# Mutating an antibody against an ATP-binding cassette domain

The starting design is an antibody Fv that sits against the strands and neighboring loops near the end of its target, an ATP-binding cassette domain-containing protein from Gammaproteobacteria. Every contact and effect described here comes from computed structures, and none has been confirmed by experiment.

Target: MKLERLRPLLGEPLSLEVPAGCTCFVRGPSGAGKSLLLRAVADLDPNEGEVFVGTLRRSRVPAHRWRRLAGYLPAESHWWEDRVGDHHSHWDLSLLERLGFGAEVLGWQVARLSTGERQRLALARLLSNEPAALLLDEPVANLDSANAERVVGVIRDYQENRRTPILWVSHGSENETTPCRGTLWLKKGRVVKLETAWN

Starting design: VH: QVQLVESGGGVVQPGRSLRLSCAASGFTLNNNVMHWVRQAPGKGLEWVALIIPALNTTYYSDSVKGRFTISRDNSKNTLYLQLKSLRPDDTAVYYCVGEHISDEGYYLEHWGQGTLVTVSS VL: DIQMTQSPSSLSASIGDRVTITCRASRHIDNDVNWYQHKPGRAPKLLIYEASNLHAGVPSRFSGSGSGTDFTFTISSLQPEDFATYYCQQLGPDSSAFGGGTKVDIK

Predicted structure:
């Protein structure tokens, strides 16, 4: 995944390459612009510059296709139908099981879900689109340790099987998800530090 | 253990040039924002310049802009400040300073002992 | 450049006194203010970062408050080792500015 002079809302231009199978963590204080960077890559906010996933150039892909290709998981998931199952035409039942759900969850009302359940189901829905890159905004922040391990394991396996580049907003993740990793530090929309260990 | 050691200070005449060096150990310049801060005799601290290594970009205070140049040599892990067109009011102790960033904020954490520059006729 | 107006420029106090120092920024800078102690012949020492956070190993008699443009630094009970010059600092990603300093002397 390559960012070419990408300017997020309220940010400065950034060029970055995250290799296939590698994760770049996005760190910084509250208000640093971490979520705005992910939203710019996903083309959800006004932005400038270019993004590539593999050979695909964002400016040459229809917006709805780009958002399926560059899969964005927000910190707070959005649900627009009454029941869980109505949010996608296909659900991977083995993925749901790995996330701690039986098939019956597809019949549940969204209003009944805890914050942690909504987030895990949002991940399942996102991965059902088979994205070529992942943009993860605090995917485990509202989870207990057991469910955090499930989510990290699912993301790791997806990345390994597909060589997925990932941008991951997290606060001090205790578990390394991949040996190929970097950390991008933001302050008020500006990059102030970049550490990389691309293997 | 982080150490910052400045050198290259001395007595110079107005209009001359000088280059200050800052050797870093236990701290990698290519990963961290670095600053120069000075203090004139009997005066307060004055910020001079910073370099952001990730962007290879530099910023300067208005008092030195166009005359001073901050730079680095990553192979020597050394920070530089090139002082040109020196004036008597550039007389100060010059500190090399390393910035720290965390999820909670950022601040000037690592300070050298300083090197004295005296500009007089 | 942002200007930091620090007051007072000097003060005299006795051991045990409460000392208060203020800084005003020329524009809104959120909580991007740090406070340093500086003694002659030594490097400046960080006390407070991001307006109110006590740096590790700094005694709890030191505190900071404020946001936006107006900031306050307090020593609750002055100790003999606290006679020094104190600076506020605005620190942004692309610039910085120090206050003029406050010299705290023995009365």
């Amino acid at each position: 995944m390559k960012l070419e002079r990408l300017r997020p809302l309220l940010g400065e231009p950034l060029s970055l390459e995250v290799p296939a199978g590698c994760t770049c963590f996005v760190r910084g204080p509250s208000g640093a612009g971490k979520s705005l960077l992910l939203r710019a890559v996903a083309d959800l906010d006004p932005n400038e510059g270019e993004v590539f996933v593999g050979t695909l150039r964002r400016s040459r892909v229809p917006a709805h296709r780009w958002r399926r290709l560059a899969g964005y998981l927000p910190a707070e998931s959005h649900w627009w139908e009454d029941r869980v199952g109505d949010h996608h035409s296909h659900w991977d039942l083995s993925l749901l099981e790995r996330l701690g759900f039986g098939a019956e969850v597809l019949g549940w009302q969204v209003a009944r879900l805890s914050t942690g359940e909504r987030q895990r189901l949002a991940l399942a829905r996102l991965l059902s689109n088979e994205p070529a890159a992942l943009l993860l905004d605090e995917p485990v922040a509202n989870l207990d340790s057991a469910n955090a391990e499930r989510v990290v394991g699912v993301i790791r396996d997806y990345q390994e099987n597909r060589r997925t580049p990932i941008l991951w907003v997290s606060h001090g993740s205790e578990n390394e998800t991949t040996p190929c990793r970097g950390t991008l530090w933001l302050k008020k929309g500006r990059v102030v530090k970049l550490e990389t260990a691309w293997n | 253990q982080v150490q910052l050691v400045e050198s290259g200070g001395g007595v110079v005449q107005p209009g001359r040039s000088l280059r200050l060096s800052c050797a870093a150990s236990g701290f990698t310049l290519n990963n961290n924002v670095m600053h120069w801060v000075r203090q004139a005799p009997g005066k307060g601290l004055e910020w001079v310049a910073l370099i952001i290594p990730a962007l290879n970009t530099t910023y300067y205070s208005d008092s030195v802009k166009g005359r001073f140049t901050i730079s680095r040599d990553n192979s020597k892990n050394t920070l530089y400040l090139q002082l040109k067109s020196l004036r008597p009011d550039d007389t100060a102790v010059y500190y090399c300073v390393g910035e720290h960033i965390s999820d909670e904020g950022y601040y000037l954490e690592h300070w050298g002992q300083g090197t004295l520059v005296t500009v007089s006729s | 450049d942002i200007q930091m107006t620090q007051s007072p420029s000097s003060l005299s106090a006795s051991i045990g006194d409460r000392v208060t120092i203020t800084c005003r920024a020329s524009r809104h800078i959120d909580n991007d203010v740090n406070w340093y102690q500086h003694k002659p012949g030594r490097a400046p020492k960080l006390l407070i970062y991001e307006a109110s956070n006590l740096h590790a190993g700094v005694p709890s008699r030191f505190s900071g408050s404020g946001s936006g443009t107006d900031f306050t630094f307090t020593i609750s009970s002055l100790q003999p080792e606290d006679f020094a010059t104190y600076y506020c600092q605005q620190l942004g990603p692309d610039s910085s500015a120090f206050g003029g300093g406050t010299k705290v002397d023995i009365k």

Residues are numbered sequentially along each chain, not by an antibody numbering scheme. Heavy-chain Val33, Ile52, Ala54 and Leu55 cover the target strand from Val191 to Lys193, and heavy-chain Asn32 hydrogen-bonds to that lysine. In CDR-H3, Ile101 rests on target Trp185, Tyr106 lies against target Lys187, and Asp103 forms a salt bridge with target Arg27. Light-chain Asp30 and Asp32 pair with target Lys188, while light-chain Pro93 and Asp94 meet target Arg190.

Each mutant is compared with the template, the best design so far.

## Heavy-chain Ala54 to Ile, Ser102 to Val and Asp103 to Asn; light-chain Pro93 to Ile

Does binding survive these mutations intact? No, it is predicted to weaken sharply, and the mutant has no reliable placement on the target.

In the template, heavy-chain Ala54 touches target Lys193, heavy-chain Ser102 grazes the target, and light-chain Pro93 rests on target Arg190. Asparagine at heavy-chain 103 lacks the charge to pair with target Arg27, a plausible cost, but the other mutations add bulk and could share the blame.

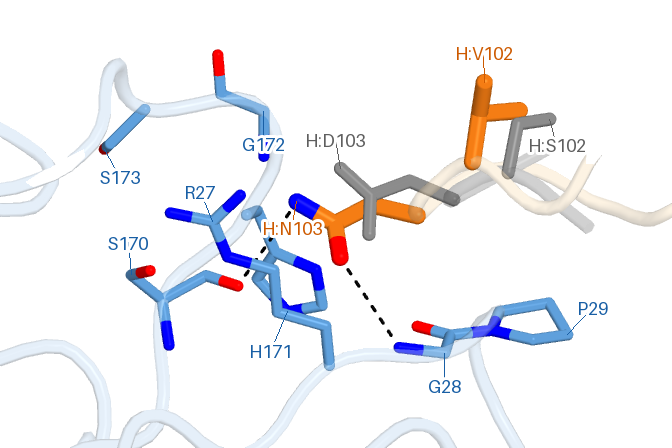
Heavy-chain Asp103 to Asn and Ser102 to Val near target Arg27, Pro29 and His171, with old side chains gray, new ones orange and target residues blue. Throughout, dashed lines are the polar contacts of just the one model drawn; the text counts only contacts that most of the models share.

## Heavy-chain Asn32 to Ser and Ile101 to Val; light-chain Asp30 to Glu and Asp32 to Ser

Does this set strengthen the antibody's hold? No, predicted binding gets much weaker, with no dependable pose.

The heavy-chain mutations shorten side chains that reached target Lys193 and Trp185. In CDR-L1, one acid facing target Lys188 grows longer and the other loses its charge. Any of these might matter, and the template stays.

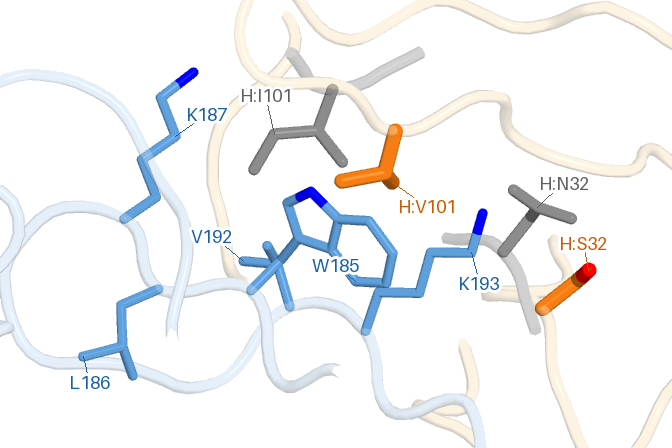
Heavy-chain Ile101 to Val and Asn32 to Ser, with target Trp185, Lys187 and Lys193.

## Heavy-chain Asn31 to Asp and Val33 to Ile; light-chain Leu91 to Ile

What is the expected effect of these mutations? They are expected to enhance binding, and this mutant becomes the template.

In CDR-H1, Ile33 keeps valine's contact with target Val192 and offers more hydrophobic surface. Asp31 brings a negative charge near target Lys193, though it only brushes it, as asparagine did. Light-chain Ile91 now grazes target Lys187.

Heavy-chain Ala54 settles onto target Val191 and Val192, heavy-chain Ile101 trades target Trp185 for Pro29, and heavy-chain Asn32 loses its hydrogen bond. A closer fit along the strand may explain the gain, but no single mutation can claim it.

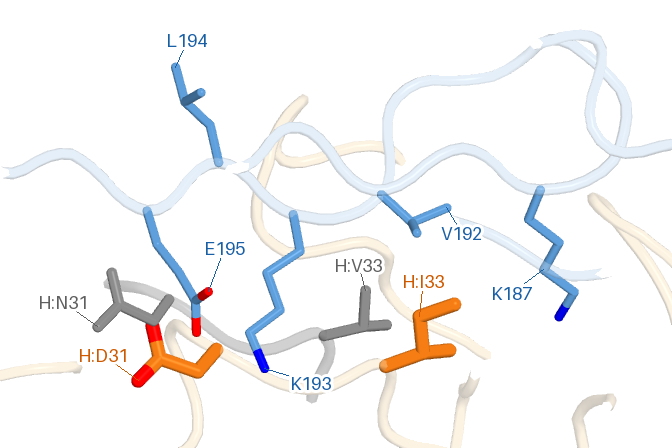
Heavy-chain Val33 to Ile and Asn31 to Asp beside target Val192, Lys193 and Glu195.

## Heavy-chain Asp31 to Leu and Leu55 to Ile; light-chain Gly92 to Glu

Should this combination be avoided? Not necessarily: it is predicted to be about neutral, so the template is kept.

Heavy-chain Leu31 leans on target Glu195, and heavy-chain Ile55 makes fuller contact with target Arg190 and Val191. Light-chain Glu92 swaps glycine's backbone hydrogen bond to target Lys187 for a salt bridge with Lys188. Meanwhile, heavy-chain Asn32 and Ile101 recover their starting contacts and heavy-chain Ala54 leaves the target valines. Gains and losses seem to cancel.

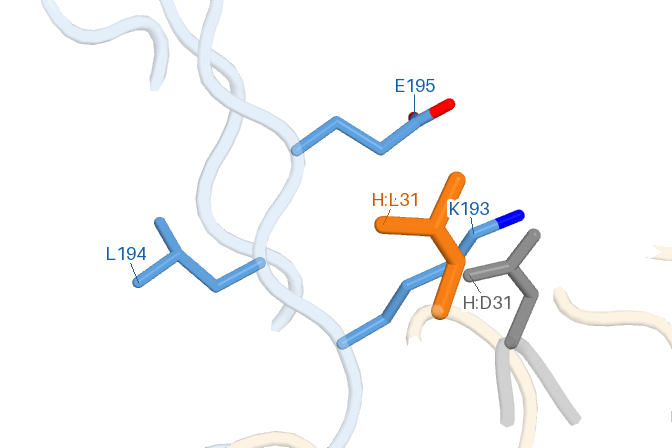
Heavy-chain Asp31 to Leu beside target Lys193, Leu194 and Glu195.

## Heavy-chain Glu99 to Gln

Does binding survive Glu99 to Gln intact? No, it is predicted to fall steeply, leaving no trustworthy pose.

In the template, this CDR-H3 glutamate forms a salt bridge with target Lys187. Glutamine has nearly the same shape but is neutral. Because nothing else changes, the charge itself is probably what counts.

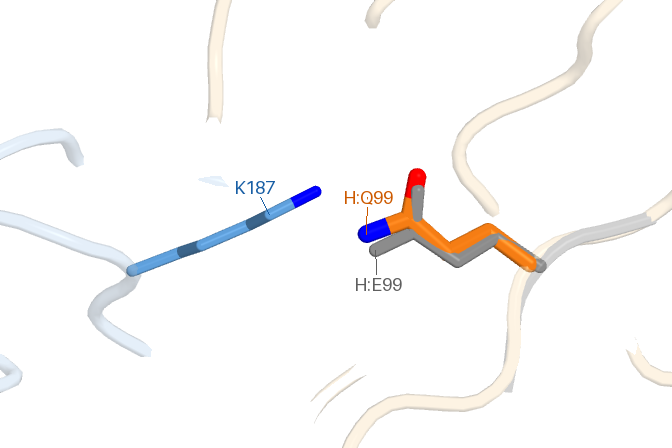
Heavy-chain Glu99 to Gln by target Lys187, with the mutant laid onto the template's pose.

## Heavy-chain Ile101 to Trp

Does Ile101 to Trp tighten the grip? No, modelled binding gets far weaker, and the antibody finds no convincing position.

The template's isoleucine lies against target Pro29 and Lys187. Tryptophan is also hydrophobic, but its broad, rigid ring probably cannot fit that space.

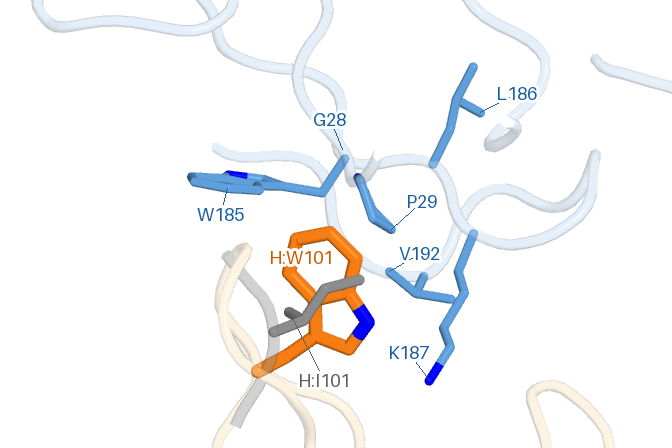
Heavy-chain Ile101 to Trp among target Pro29, Trp185, Lys187 and Val192.

## Heavy-chain Asp31 to Asn, Ile52 to Val and Ser102 to Arg

What should we expect from these mutations? They are expected to diminish binding greatly, with no reliable pose remaining.

Valine trims the CDR-H2 side chain that covers target Val192, and asparagine removes the charge near target Lys193. Arginine puts a large cation where serine only skimmed target Gly28, Pro29 and Trp185. Their effects cannot be separated.

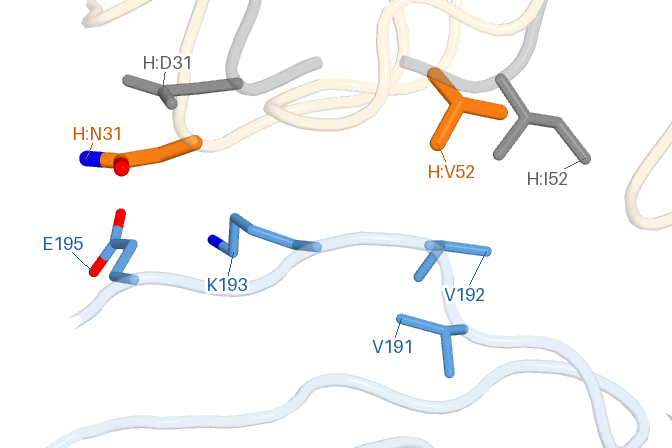
Heavy-chain Ile52 to Val and Asp31 to Asn along target Val191, Val192 and Lys193.

## Heavy-chain Ser102 to Lys

Should Ser102 to Lys be avoided? No, it boosts predicted binding and is carried into the template.

Lysine skims the same target residues as serine, so its own contacts do not explain the gain. Elsewhere, heavy-chain Asp31 forms a salt bridge with target Lys193, despite nearing the like-charged Glu195. Heavy-chain Ala54 gives up target Lys193 but makes a backbone-to-backbone hydrogen bond with Val192, and heavy-chain Ile101 leaves target Pro29 and Lys187. The benefit may come from reseating the antibody on the strand.

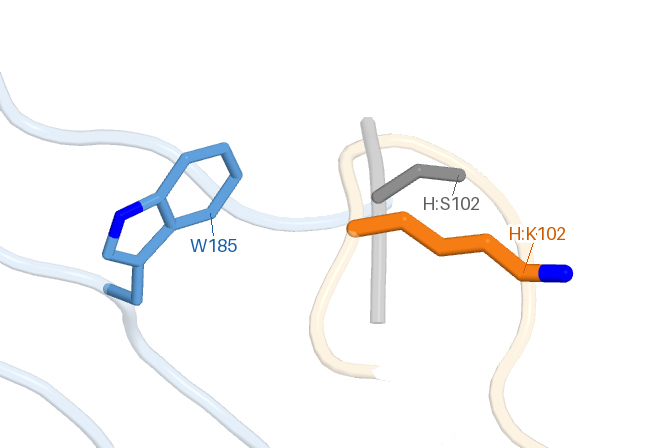
Heavy-chain Ser102 to Lys next to target Trp185.

## Heavy-chain His100 to Glu

Does binding come through His100 to Glu intact? No, it is predicted to weaken greatly, and the template stands.

Neither side chain touches the target steadily. Yet heavy-chain Asp31 loses its salt bridge and heavy-chain Ala54 its backbone hydrogen bond, while heavy-chain Asp103 gains contact with target His171. The effect appears indirect, perhaps through the shape of CDR-H3.

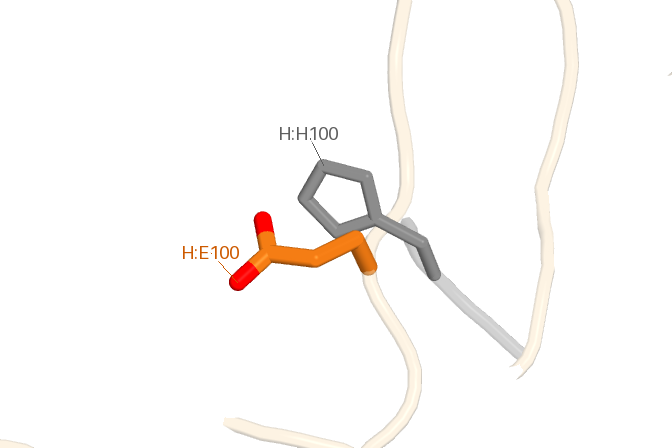
Heavy-chain His100 to Glu, with no target residue close enough to draw.

## Heavy-chain Leu55 to Arg, Thr57 to Asp, His100 to Glu and Glu109 to Asp

Does this group strengthen the antibody's hold? Yes, it strengthens predicted binding, and all four mutations enter the template.

None of the replaced residues has steady target contact. Of the new ones, only Asp57 in CDR-H2 reaches the target, brushing the oppositely charged Arg190. That hardly explains the improvement. Notice that His100 to Glu, so costly alone, is accommodated here: its effect evidently depends on the accompanying mutations.

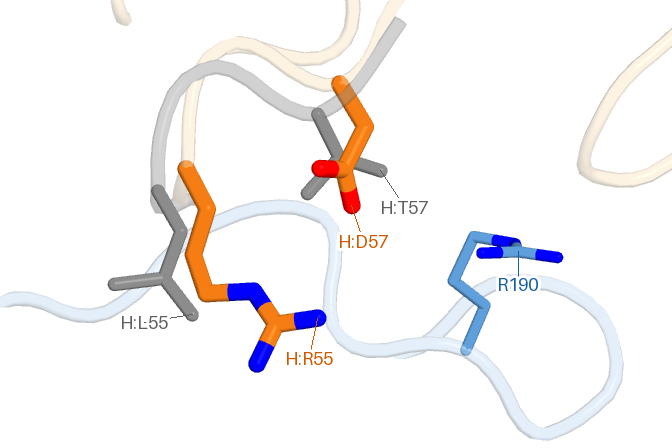
Heavy-chain Thr57 to Asp and Leu55 to Arg near target Arg190.

## Heavy-chain Glu99 to Asn, Ile101 to Leu and Asp103 to Phe; light-chain Ile91 to Pro

What effect do we expect here? Binding is expected to diminish severely, and no credible pose emerges.

The mutant removes the acids paired with target Lys187 and Arg27. It also reshapes heavy-chain 101, by now nestled against target Trp185, Val192 and Lys193, and constrains the CDR-L3 backbone with proline. Given Glu99 to Gln, losing that charge might be enough by itself.

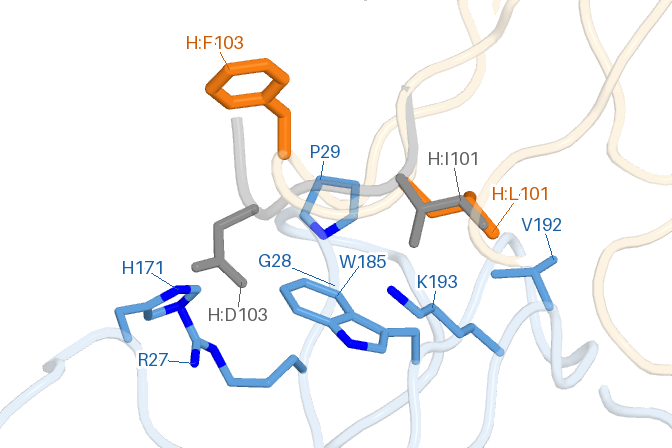
Heavy-chain Asp103 to Phe and Ile101 to Leu near target Arg27, Trp185 and Val192, with the mutant laid onto the template's pose.

## Heavy-chain Gly105 to Tyr

Should Gly105 to Tyr be avoided? Yes, predicted binding drops a long way.

Tyrosine only grazes target Pro29, as glycine did. Nearby, heavy-chain Asp103 rearranges its contacts with target Arg27, Gly28 and Trp185. These shifts do not clearly account for the loss, but CDR-H3 may need glycine's flexibility or small size here.

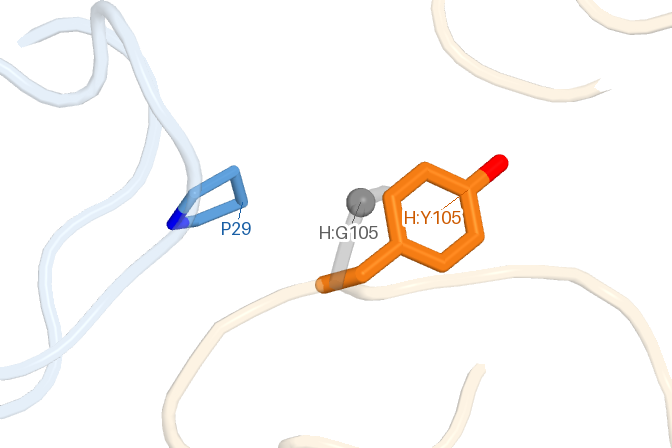
Heavy-chain Gly105 to Tyr beside target Pro29.

## Heavy-chain Asp31 to Asn, Glu100 to Val, Lys102 to Arg and Asp103 to Ser

Does binding withstand these mutations? No, it is predicted to weaken drastically, without a dependable pose.

The template's Asp31 pairs with target Lys193, and its Asp103 pairs with target Arg27 while hydrogen-bonding to the Gly28 backbone. Neutral replacements cannot keep those salt bridges. Heavy-chain positions 100 and 102 make little contact, but earlier mutants suggest they too could contribute.

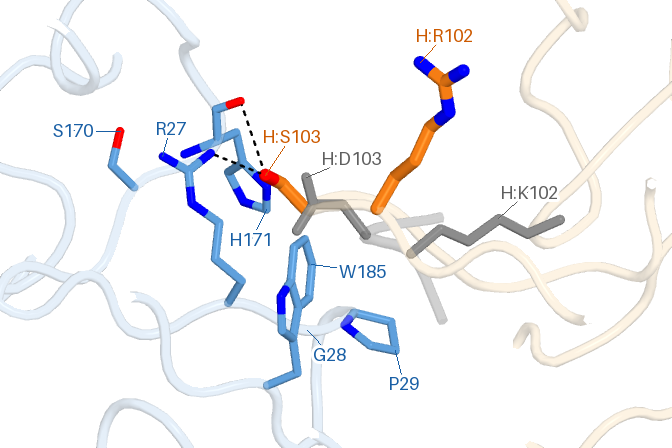
Heavy-chain Asp103 to Ser and Lys102 to Arg near target Arg27, Gly28 and Trp185.

## Heavy-chain Asp31 to Asn and Ile33 to Val; light-chain Pro93 to Leu

Do these mutations strengthen the hold? No, computed binding gets much weaker.

Heavy-chain Asn31 loses the salt bridge to target Lys193, and heavy-chain Val33 only just reaches target Val192. Light-chain Leu93 keeps contact with target Arg190 but exchanges Lys188 for Lys187. Hydrogen bonds from heavy-chain Ala54 and Asp103 to the target backbone also disappear. The interface seems to loosen broadly, with no single mutation clearly responsible.

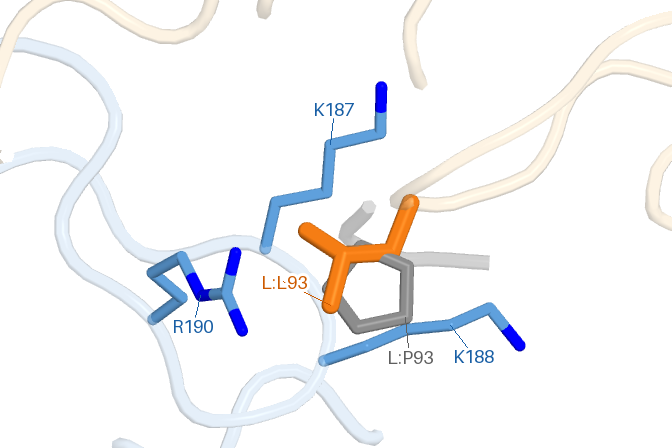
Light-chain Pro93 to Leu among target Lys187, Lys188 and Arg190.

## The final design and what the target wants

The best design is the last template, with a confidently modelled interface and far better predicted binding than the start. It carries heavy-chain Asp31, Ile33, Arg55, Asp57, Glu100, Lys102 and Asp109, plus light-chain Ile91.

Final design: VH: QVQLVESGGGVVQPGRSLRLSCAASGFTLNDNIMHWVRQAPGKGLEWVALIIPARNDTYYSDSVKGRFTISRDNSKNTLYLQLKSLRPDDTAVYYCVGEEIKDEGYYLDHWGQGTLVTVSS VL: DIQMTQSPSSLSASIGDRVTITCRASRHIDNDVNWYQHKPGRAPKLLIYEASNLHAGVPSRFSGSGSGTDFTFTISSLQPEDFATYYCQQIGPDSSAFGGGTKVDIK

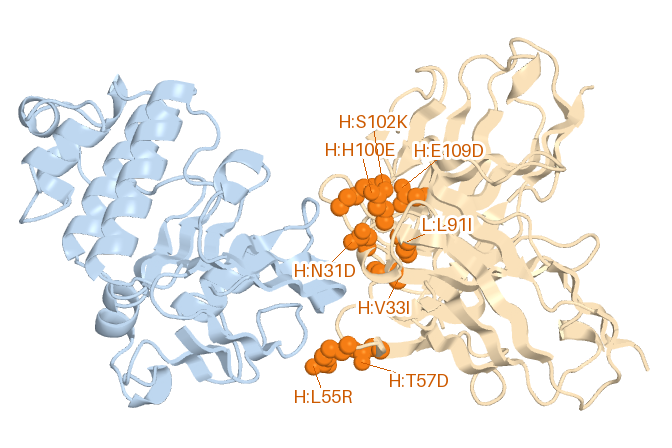
The whole final complex, with the target pale blue, the antibody pale orange and side chains that differ from the start as orange spheres.

The predictions favor acids facing the target's basic residues. The clearest case is heavy-chain Glu99 against target Lys187. Heavy-chain Asp103 and Asp31 meet target Arg27 and Lys193, and light-chain Asp32 and Asp94 meet target Lys188 and Arg190, though none of these is tested alone.

They also favor modest hydrophobic side chains around target Val192: heavy-chain Ile33, Ile52, Ala54 and Ile101. Heavy-chain Tyr106 spans target Pro29, Leu186 and Lys187, light-chain Pro93 rests on target Lys188 and Arg190, and lysine is preferred to serine at heavy-chain 102.

The predictions argue against neutralizing heavy-chain Glu99, placing large aromatics at heavy-chain 101 or 105, and introducing heavy-chain Glu100 without its accompanying mutations.